# Recognition of a SnoaL-like protein by a helical minibinder

A helical glutamate, faced by a row of binder arginines, marks one edge of this binding site on a SnoaL-like domain-containing protein from Paenibacillus. The binder has 66 residues and meets the site with its first two helices. All structures and binding outcomes here are computer predictions, not measurements.

Target sequence: MNMTGKDIMQVQGTEGAMKEIMREFMESLLEGDTGRWAELFHEEAVFEFPYAPASMIQRLDGKAAIQDYIRHFPELLVIHEFTEPVFYPSSDPDRGVVEFGCRGESVQTGKSYVQSYISVIELKDGRIIHYKDYWNPLAALEALEGGEA

Starting binder: SEEKEYILRHLKNLLKLAERTKDDKKYLERVLRRAERAGKEVDDEEAYKLYEEVRNRIMELIEENQ

Folding the sequences together gives this model.
């Protein structure tokens, strides 16, 4: 039997693929390279914000909508750093959950933004086909709406 | 145009971020790269002039951290 390191990596590739995708996800956001970030997504991808308040966008259908969304994200928030992600694989190798956080600020006001994320991710053909972006809406509302009593 | 207005807002935001964090050289270098990416998309004289001003100011801030 002749197995190469490449063959071994392909057998483990779904967990490795999700980790590589999330590494690129985080790096491109830190760089503000929204074109690079958008390339992680399948053309038919769905991006959801299940805990977004009614005043915020709830769902993006298709890569084009996702690209437009992320292109405007730097008008709202800048991320200074992410925490080391923690991965929870599922019985389906193309599905998993990632925990991570960030520290950043509101672009307009400089108000602190500290957030914890749980992301439920599905891959297809090595790209994100479904992303559920769970975050604390109280942290987002406070940072973006400015006023705090 | 909408694209021109987007680029102008983006460049102004980058300058604001740079001035607010002028003591952080690594972050300033990241902001500079963002400005340079925006500059590659510019085909308007007003936007190009703002790009040059923003880039030059960020480079000054980086140098001040030497």
């Amino acid at each position: 039997m002749n197995m190469t390191g490449k063959d071994i990596m392909q057998v483990q590739g779904t967990e490795g693929a999700m980790k590589e995708i999330m590494r690129e996800f985080m790096e491109s956001l830190l760089e503000g390279d929204t074109g690079r970030w958008a390339e992680l997504f399948h053309e038919e991808a769905v991006f959801e914000f299940p805990y977004a308040p009614a005043s915020m966008i709830q769902r993006l259908d298709g890569k084009a909508a996702i690209q437009d969304y992320i292109r405007h994200f730097p008008e709202l928030l800048v991320i200074h750093e992410f925490t080391e992600p923690v991965f929870y694989p599922s019985s389906d190798p193309d599905r998993g959950v990632v925990e991570f956080g960030c520290r950043g600020e509101s672009v307009q006001t400089g108000k602190s933004y500290v957030q914890s994320y749980i992301s439920v991710i599905e891959l297809k053909d090595g790209r994100i086909i479904h992303y559920k972006d769970y975050w604390n809406p109280l942290a987002a509302l406070e940072a973006l709406e400015g006023g705090e009593a | 145009s909408e694209e021109k207005e987007y680029i102008l807002r983006h460049l102004k935001n980058l300058l604001k971020l740079a001035e607010r964090t002028k003591d952080d050289k690594k972050y300033l270098e990241r902001v500079l790269r963002r400005a340079e990416r925006a500059g590659k998309e510019v085909d308007d004289e007003e936007a190009y002039k703002l790009y040059e001003e923003v880039r030059n100011r960020i480079m000054e801030l980086i140098e001040e951290n030497q």

That glutamate is target Glu31, and binder helix 2 lies over it and target His80. Helix 1 runs from target Arg71 and Glu75 toward target Glu105 and the loop beyond. Below, residues belong to the binder unless marked as the target's, and the parent is the best design so far.

## 1. Arg9Gln and Arg34Glu

With Arg9Gln and Arg34Glu, the design is predicted to bind much more weakly than the starting binder. In the parent, Arg9 forms a salt bridge with target Glu75, while Arg34 hydrogen-bonds to the backbone of target Leu29, Leu30 and Glu31. The mutant cannot be placed reliably. Losing positive charge against an acidic surface is a likely cause.

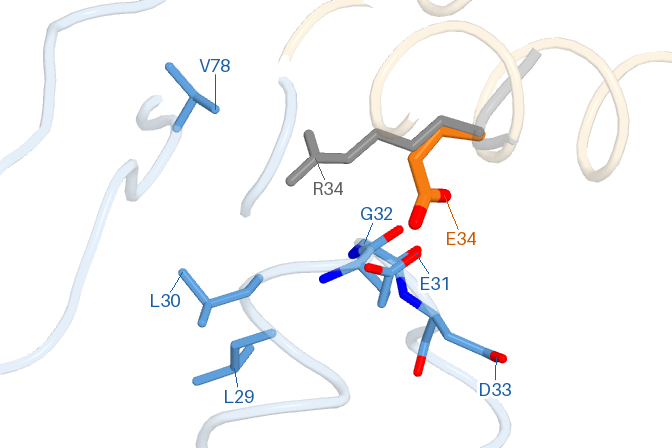
Arg34Glu, overlaid on the parent's pose near target Leu30, Glu31 and Asp33, with the old side chain gray, the new one orange and the target's residues blue. Here and below, any dashes link polar atoms that lie close in one sampled model; only those that persist from model to model count as bonds in the text.

## 2. Tyr6Ala, Asn13Gly, Tyr27Phe and Arg37Ile

Together, Tyr6Ala, Asn13Gly, Tyr27Phe and Arg37Ile are expected to reduce affinity. Hydrogen bonds disappear from Tyr6 to the target Arg71 backbone, from Asn13 to target Gln108 and from Arg37 to the target Glu31 backbone. Phe27 packs more broadly around target His80, but the binder shifts and loses its salt bridges to target Arg71 and Glu75. New packing apparently fails to replace these polar contacts.

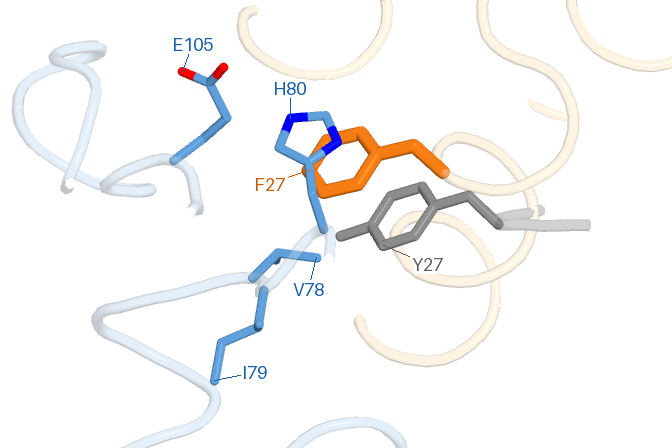
Tyr27Phe beside target Val78, Ile79, His80 and Glu105.

## 3. Thr21Asp

Thr21Asp makes a far poorer predicted binder. Thr21, in helix 1, only grazes target Glu105, and no dependable complex emerges for the mutant. In this parent, repulsion between neighboring carboxylates is a plausible explanation.

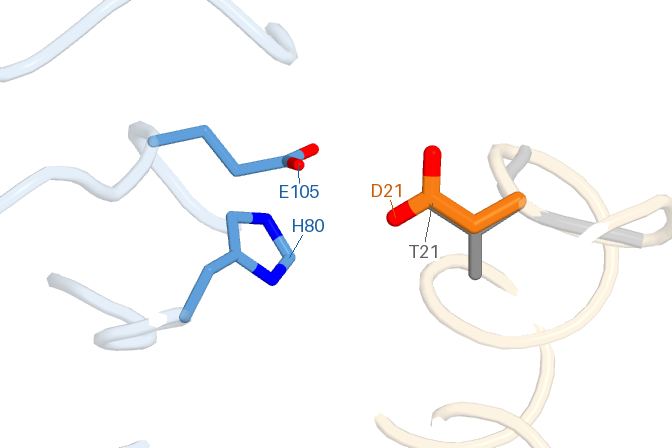
Thr21Asp, overlaid on the parent's pose near target His80 and Glu105.

## 4. His10Gln and Thr21Asp

Predicted affinity is much lower with His10Gln and Thr21Asp together. His10, also in helix 1, merely brushes target Pro74 in the parent. The binding geometry is again uncertain, so the glutamine does not by itself offset the aspartate.

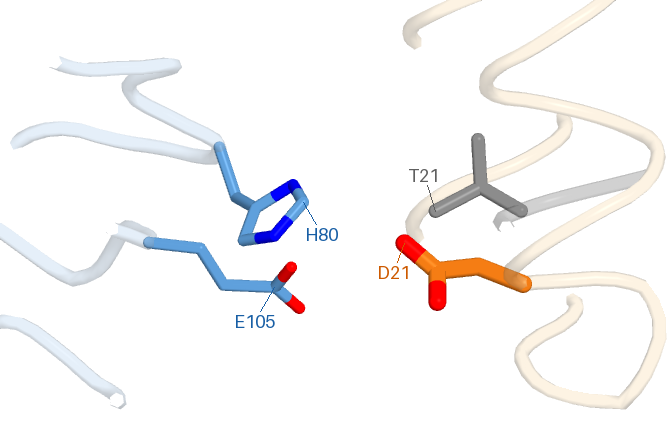
Thr21Asp with target His80 and Glu105.

## 5. Leu14Gly

The Leu14Gly design is predicted to bind more tightly and becomes the parent. Neither residue at this helix 1 position keeps contact with the target, and Arg34 loses its hydrogen bond to the target Leu29 backbone. The contacts do not explain the gain.

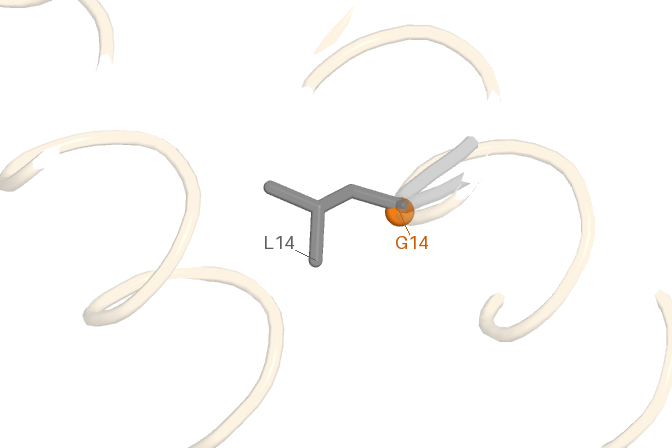
Leu14Gly, with no target residue close enough to draw.

## 6. Tyr27Lys and Arg30Ser

Tyr27Lys with Arg30Ser gives a poorer predicted binder. On helix 2, Lys27 still rests against target His80 but lacks the tyrosine's contact with target Val78. Arg30 lies along target Leu30 and Glu31 and hydrogen-bonds to the target His80 backbone, whereas serine scarcely reaches target Leu30. Either loss could outweigh the contacts gained by Arg34 and Arg37.

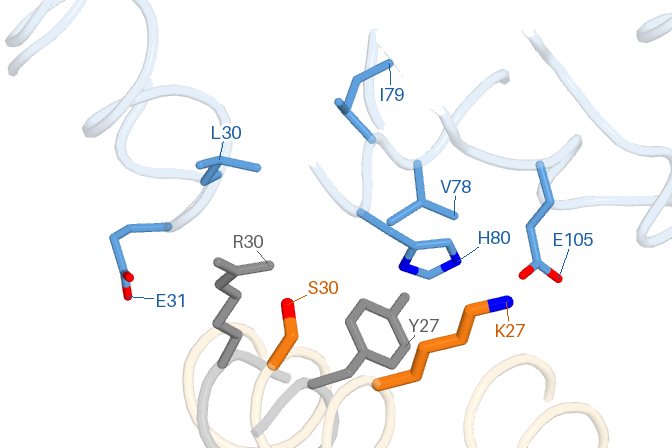
Tyr27Lys and Arg30Ser near target Leu30, Glu31, Val78 and His80.

## 7. Arg20Ile and Arg37Lys

Arg20Ile and Arg37Lys are expected to reduce affinity sharply. From helix 1, Arg20 pairs with target Glu105, hydrogen-bonds to the backbone of target Ser106 and Val107, and lies against target Gly110. Isoleucine offers none of that polar chemistry, and lysine may imperfectly replace Arg37 at the target Glu31 backbone. Both are inferences, since the mutant has no reliable placement.

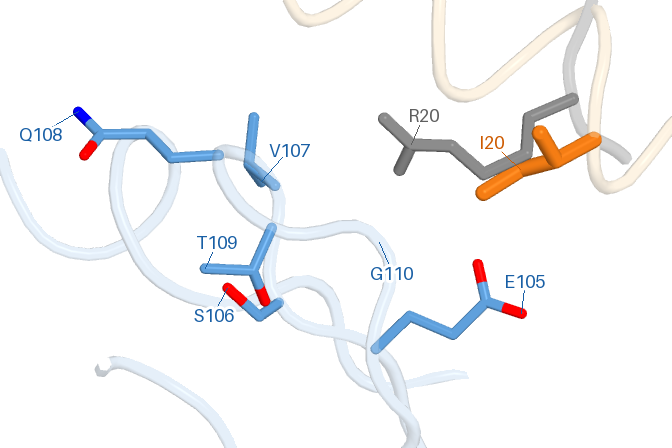
Arg20Ile beside the target segment from Glu105 to Gly110.

## 8. His10Gln and Tyr27Arg

Predicted affinity is higher with His10Gln and Tyr27Arg, and both are carried forward. Gln10 lightly touches target Pro74 and Glu75, where this parent's histidine has no lasting contact. Arg27 gives up target Val78 but keeps its packing against target His80 and adds a hydrogen bond to it, despite the nearby positive charge of target Arg103. That bond may contribute, although neither mutation is tested alone.

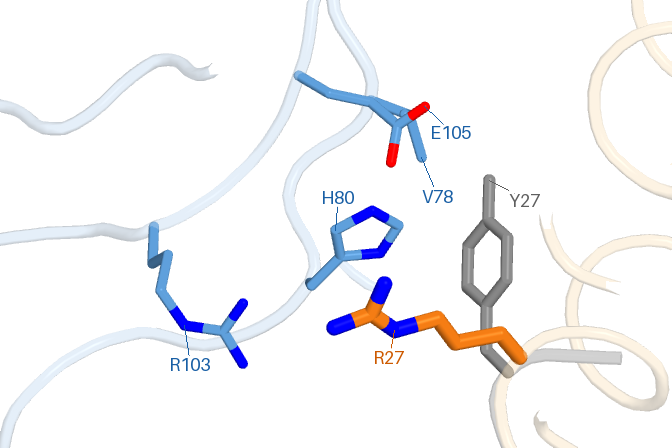
Tyr27Arg among target Val78, His80, Arg103 and Glu105.

## 9. Arg9Leu

The Arg9Leu design is predicted to bind more weakly. Leucine still leans on target Glu75 but cannot form the salt bridge, and Asn13 loses its hydrogen bond to target Gln108. Nonpolar contact seems a poor substitute for charge pairing here.

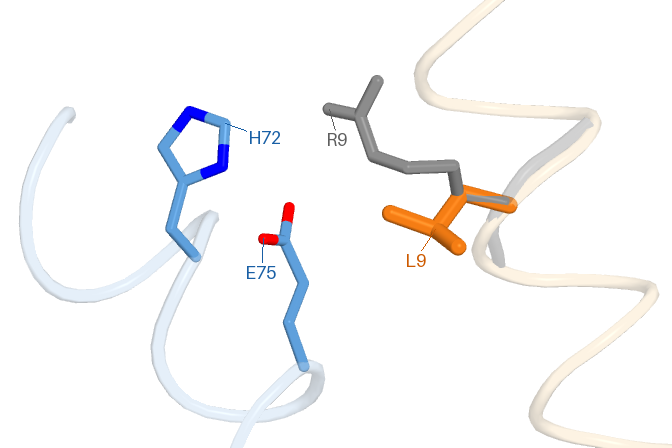
Arg9Leu near target His72 and Glu75.

## 10. Arg30Tyr and Arg33Tyr

Arg30Tyr and Arg33Tyr yield a much poorer predicted binder. Both arginines form salt bridges with target Glu31 in the parent, and no convincing complex is found without them. Neutral, rigid rings presumably leave that carboxylate short of partners.

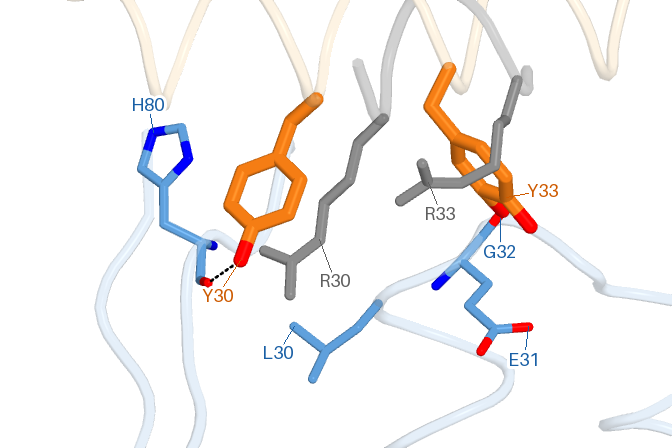
Arg30Tyr and Arg33Tyr with target Leu30, Glu31, Gly32 and His80.

## 11. Arg30Gln

Arg30Gln alone is expected to reduce affinity greatly. Glutamine hydrogen-bonds to the backbone of target Leu30 and Ile79, but the salt bridge to target Glu31 and the bond to the target His80 backbone are gone. New contacts from Arg34 and Arg37 do not compensate, suggesting that this position needs arginine's charge and reach.

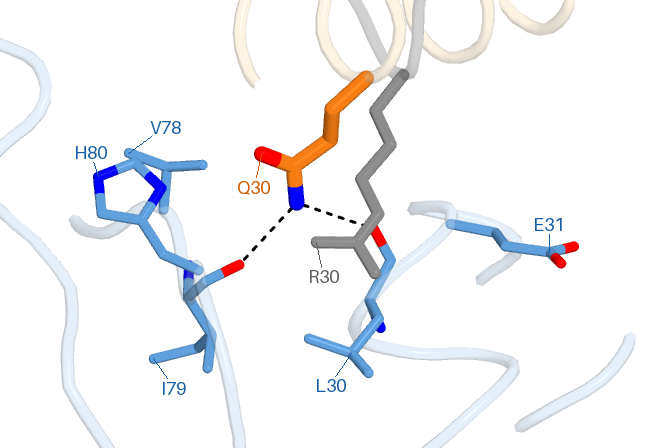
Arg30Gln near target Leu30, Glu31, Ile79 and His80.

## 12. Leu17Trp

With Leu17Trp, predicted affinity is far lower. Leu17, in helix 1, nestles against target Val78 and Val107. Tryptophan keeps the former but trades the latter for target His80 and Glu105. Although Gln10 gains a hydrogen bond to target Glu75, Asn13 and Lys16 lose theirs to target Gln108. The bulky ring may push the helix away from the target loop.

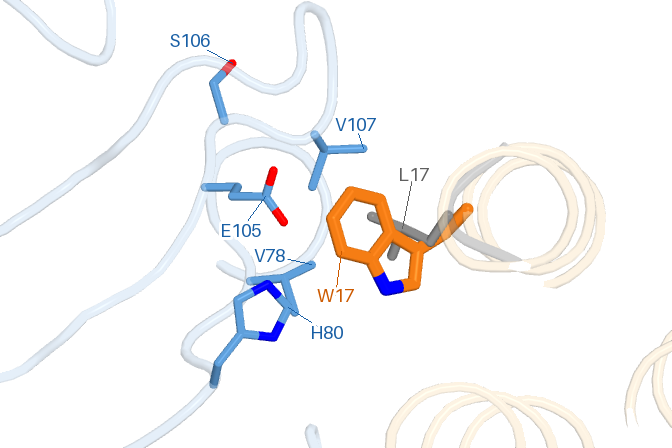
Leu17Trp among target Val78, His80, Glu105 and Val107.

## 13. Arg9Glu

Arg9Glu produces a poorer predicted binder. The salt bridge to target Glu75 disappears, and the new glutamate finds no lasting partner. Together with Arg9Leu, this points to a preference for positive charge at this position.

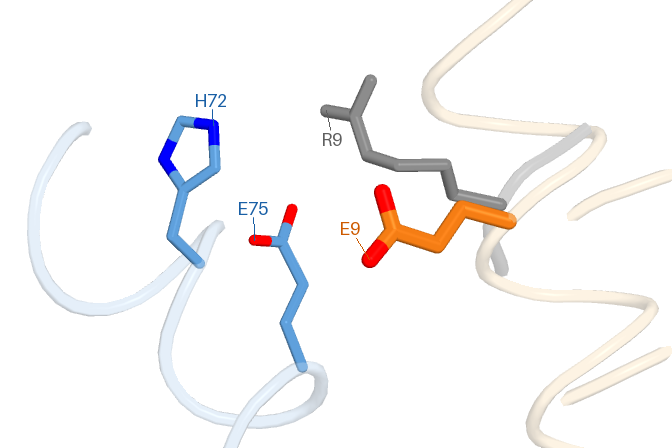
Arg9Glu near target His72 and Glu75.

## 14. Tyr6Phe, Arg20His, Arg33Glu and Arg37Lys

A design carrying Tyr6Phe, Arg20His, Arg33Glu and Arg37Lys is predicted to bind far more weakly. Its placement is uncertain, and several causes are possible. Phenylalanine lacks the hydroxyl for bonding to the target Arg71 backbone, histidine has less reach toward target Glu105, Glu33 would repel target Glu31, and Lys37 may weaken a bond to that residue's backbone.

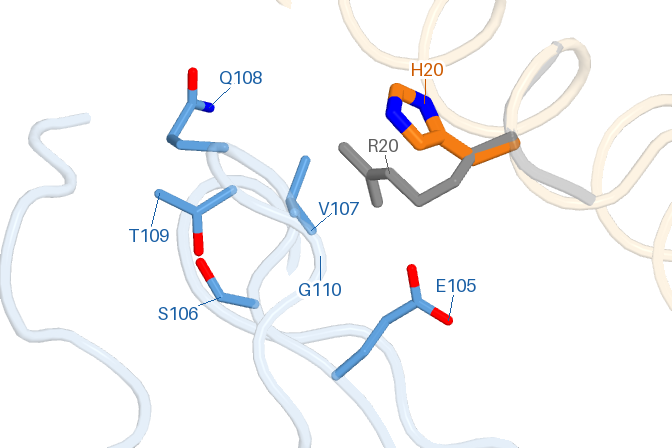
Arg20His, overlaid on the parent's pose beside target residues Glu105 to Gly110.

## 15. Arg20His

By itself, Arg20His is expected to reduce affinity substantially. Histidine still touches target Gly110, but a hydrogen bond replaces the salt bridge to target Glu105, and the backbone bonds to target Ser106 and Val107 vanish. Gains at Gln10 and Arg37 fall short. A compact, mostly neutral imidazole apparently cannot engage carboxylate and backbone together as arginine does.

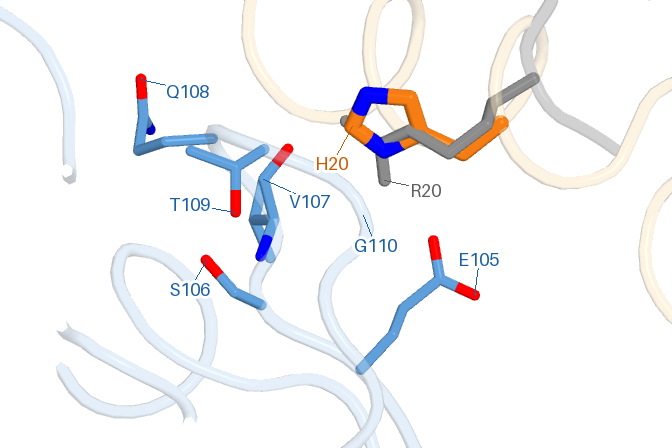
Arg20His with target Glu105, Ser106, Val107 and Gly110.

## 16. Leu17Pro, Arg20Gln, Arg27Gln and Arg33Asn

Leu17Pro, Arg20Gln, Arg27Gln and Arg33Asn make a far poorer predicted binder, with no trustworthy bound arrangement. Neutral amides replace the arginines that engage target Glu105, His80 and Glu31. Proline may also distort helix 1 where leucine meets the target's valines. The individual effects cannot be separated.

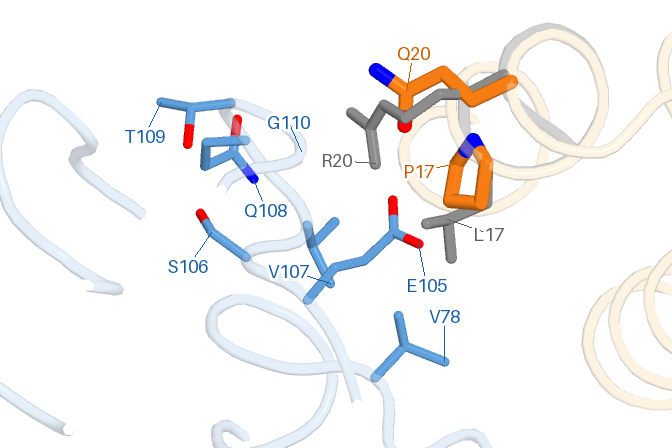
Arg20Gln and Leu17Pro, overlaid on the parent's pose near target Val78, Glu105 and Val107.

## 17. Asn13Asp, Arg20His, Arg33Lys and Arg37Asn

Combining Asn13Asp, Arg20His, Arg33Lys and Arg37Asn leaves predicted affinity much lower and the complex poorly defined. In the parent, Asn13 bonds to target Gln108, while Arg33 and Arg37 hold target Glu31. Disturbing these may matter, but design 15 suggests that Arg20His could suffice for a large loss.

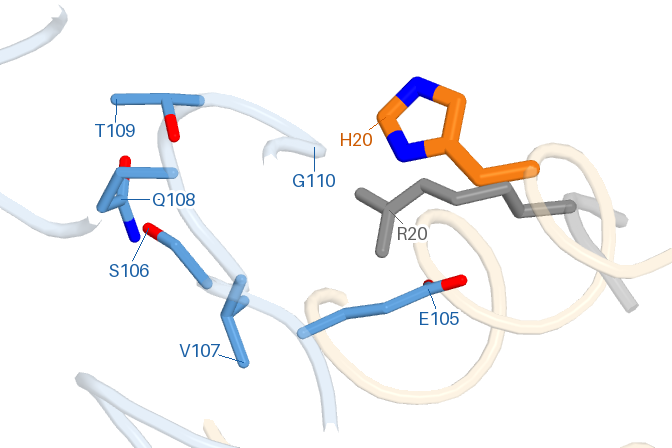
Arg20His alongside target residues Glu105 to Gly110.

## 18. Thr21Asp, Val31Ala, Ala47Leu and Gln66Asp

Thr21Asp, Val31Ala, Ala47Leu and Gln66Asp are together expected to enhance affinity, and all are kept. Positions 31 in helix 2, 47 in helix 3 and 66 at the chain's end make no sustained target contact before or after. Asp21 brings negative charge close to target Glu105, which this parent's threonine does not steadily touch, and Arg27 gains a salt bridge to the same glutamate.

Arg27, absent from designs 3 and 4, may offset the repulsion suspected there. The other mutations might instead adjust helix packing, so none can take sole credit.

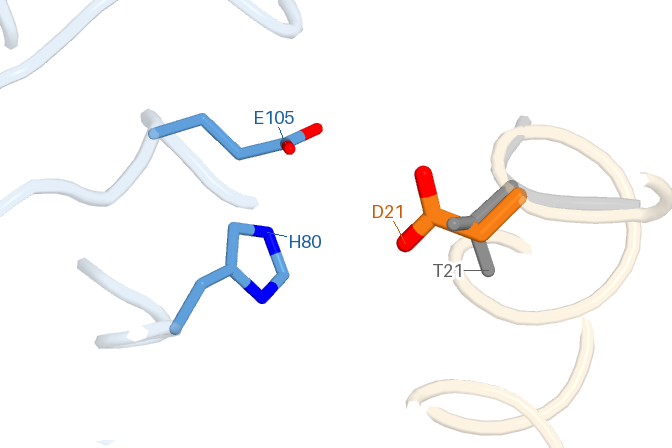
Thr21Asp beside target His80 and Glu105.

## What the target wants from a binder

Design 18 is the best overall and is predicted to bind much more tightly than the starting binder. It carries His10Gln, Leu14Gly, Thr21Asp, Tyr27Arg, Val31Ala, Ala47Leu and Gln66Asp.

Final binder: SEEKEYILRQLKNGLKLAERDKDDKKRLERALRRAERAGKEVDDEELYKLYEEVRNRIMELIEEND

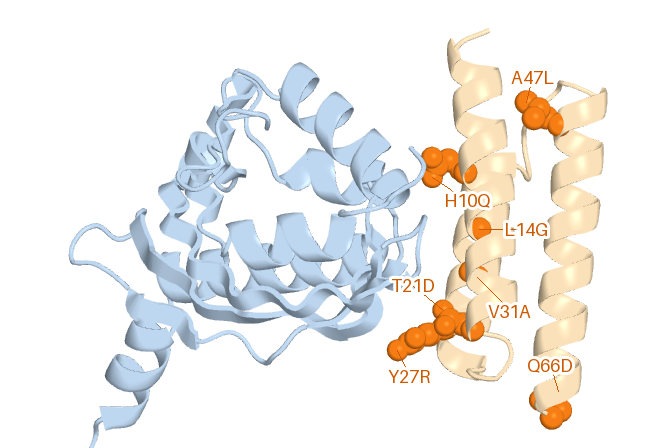
The final complex, with the target pale blue, the binder pale orange and side chains that differ from the start as orange spheres.

The predictions favor long, positive side chains that reach both a carboxylate and the target backbone. The clearest cases are Arg20, joining target Glu105 to the backbone of target Ser106 and Val107, and Arg30, spanning target Glu31 and His80. Arginine is also preferred at position 9, opposite target Glu75. Position 17 favors a modest hydrophobic residue, leucine, against target Val78 and Val107.

Support is less direct for positions changed only in combination. These include Arg27 at target His80 and Glu105, the group of Arg33, Arg34 and Arg37 around target Glu31, Tyr6 at target Arg71, and Asn13 at target Val107.

The predictions disfavor shortening or neutralizing the principal arginines, reversing charges opposite the target's acids, and crowding position 17. An acid at position 21 depends on its surroundings, and is tolerated here only alongside Arg27 and the other mutations of the final design.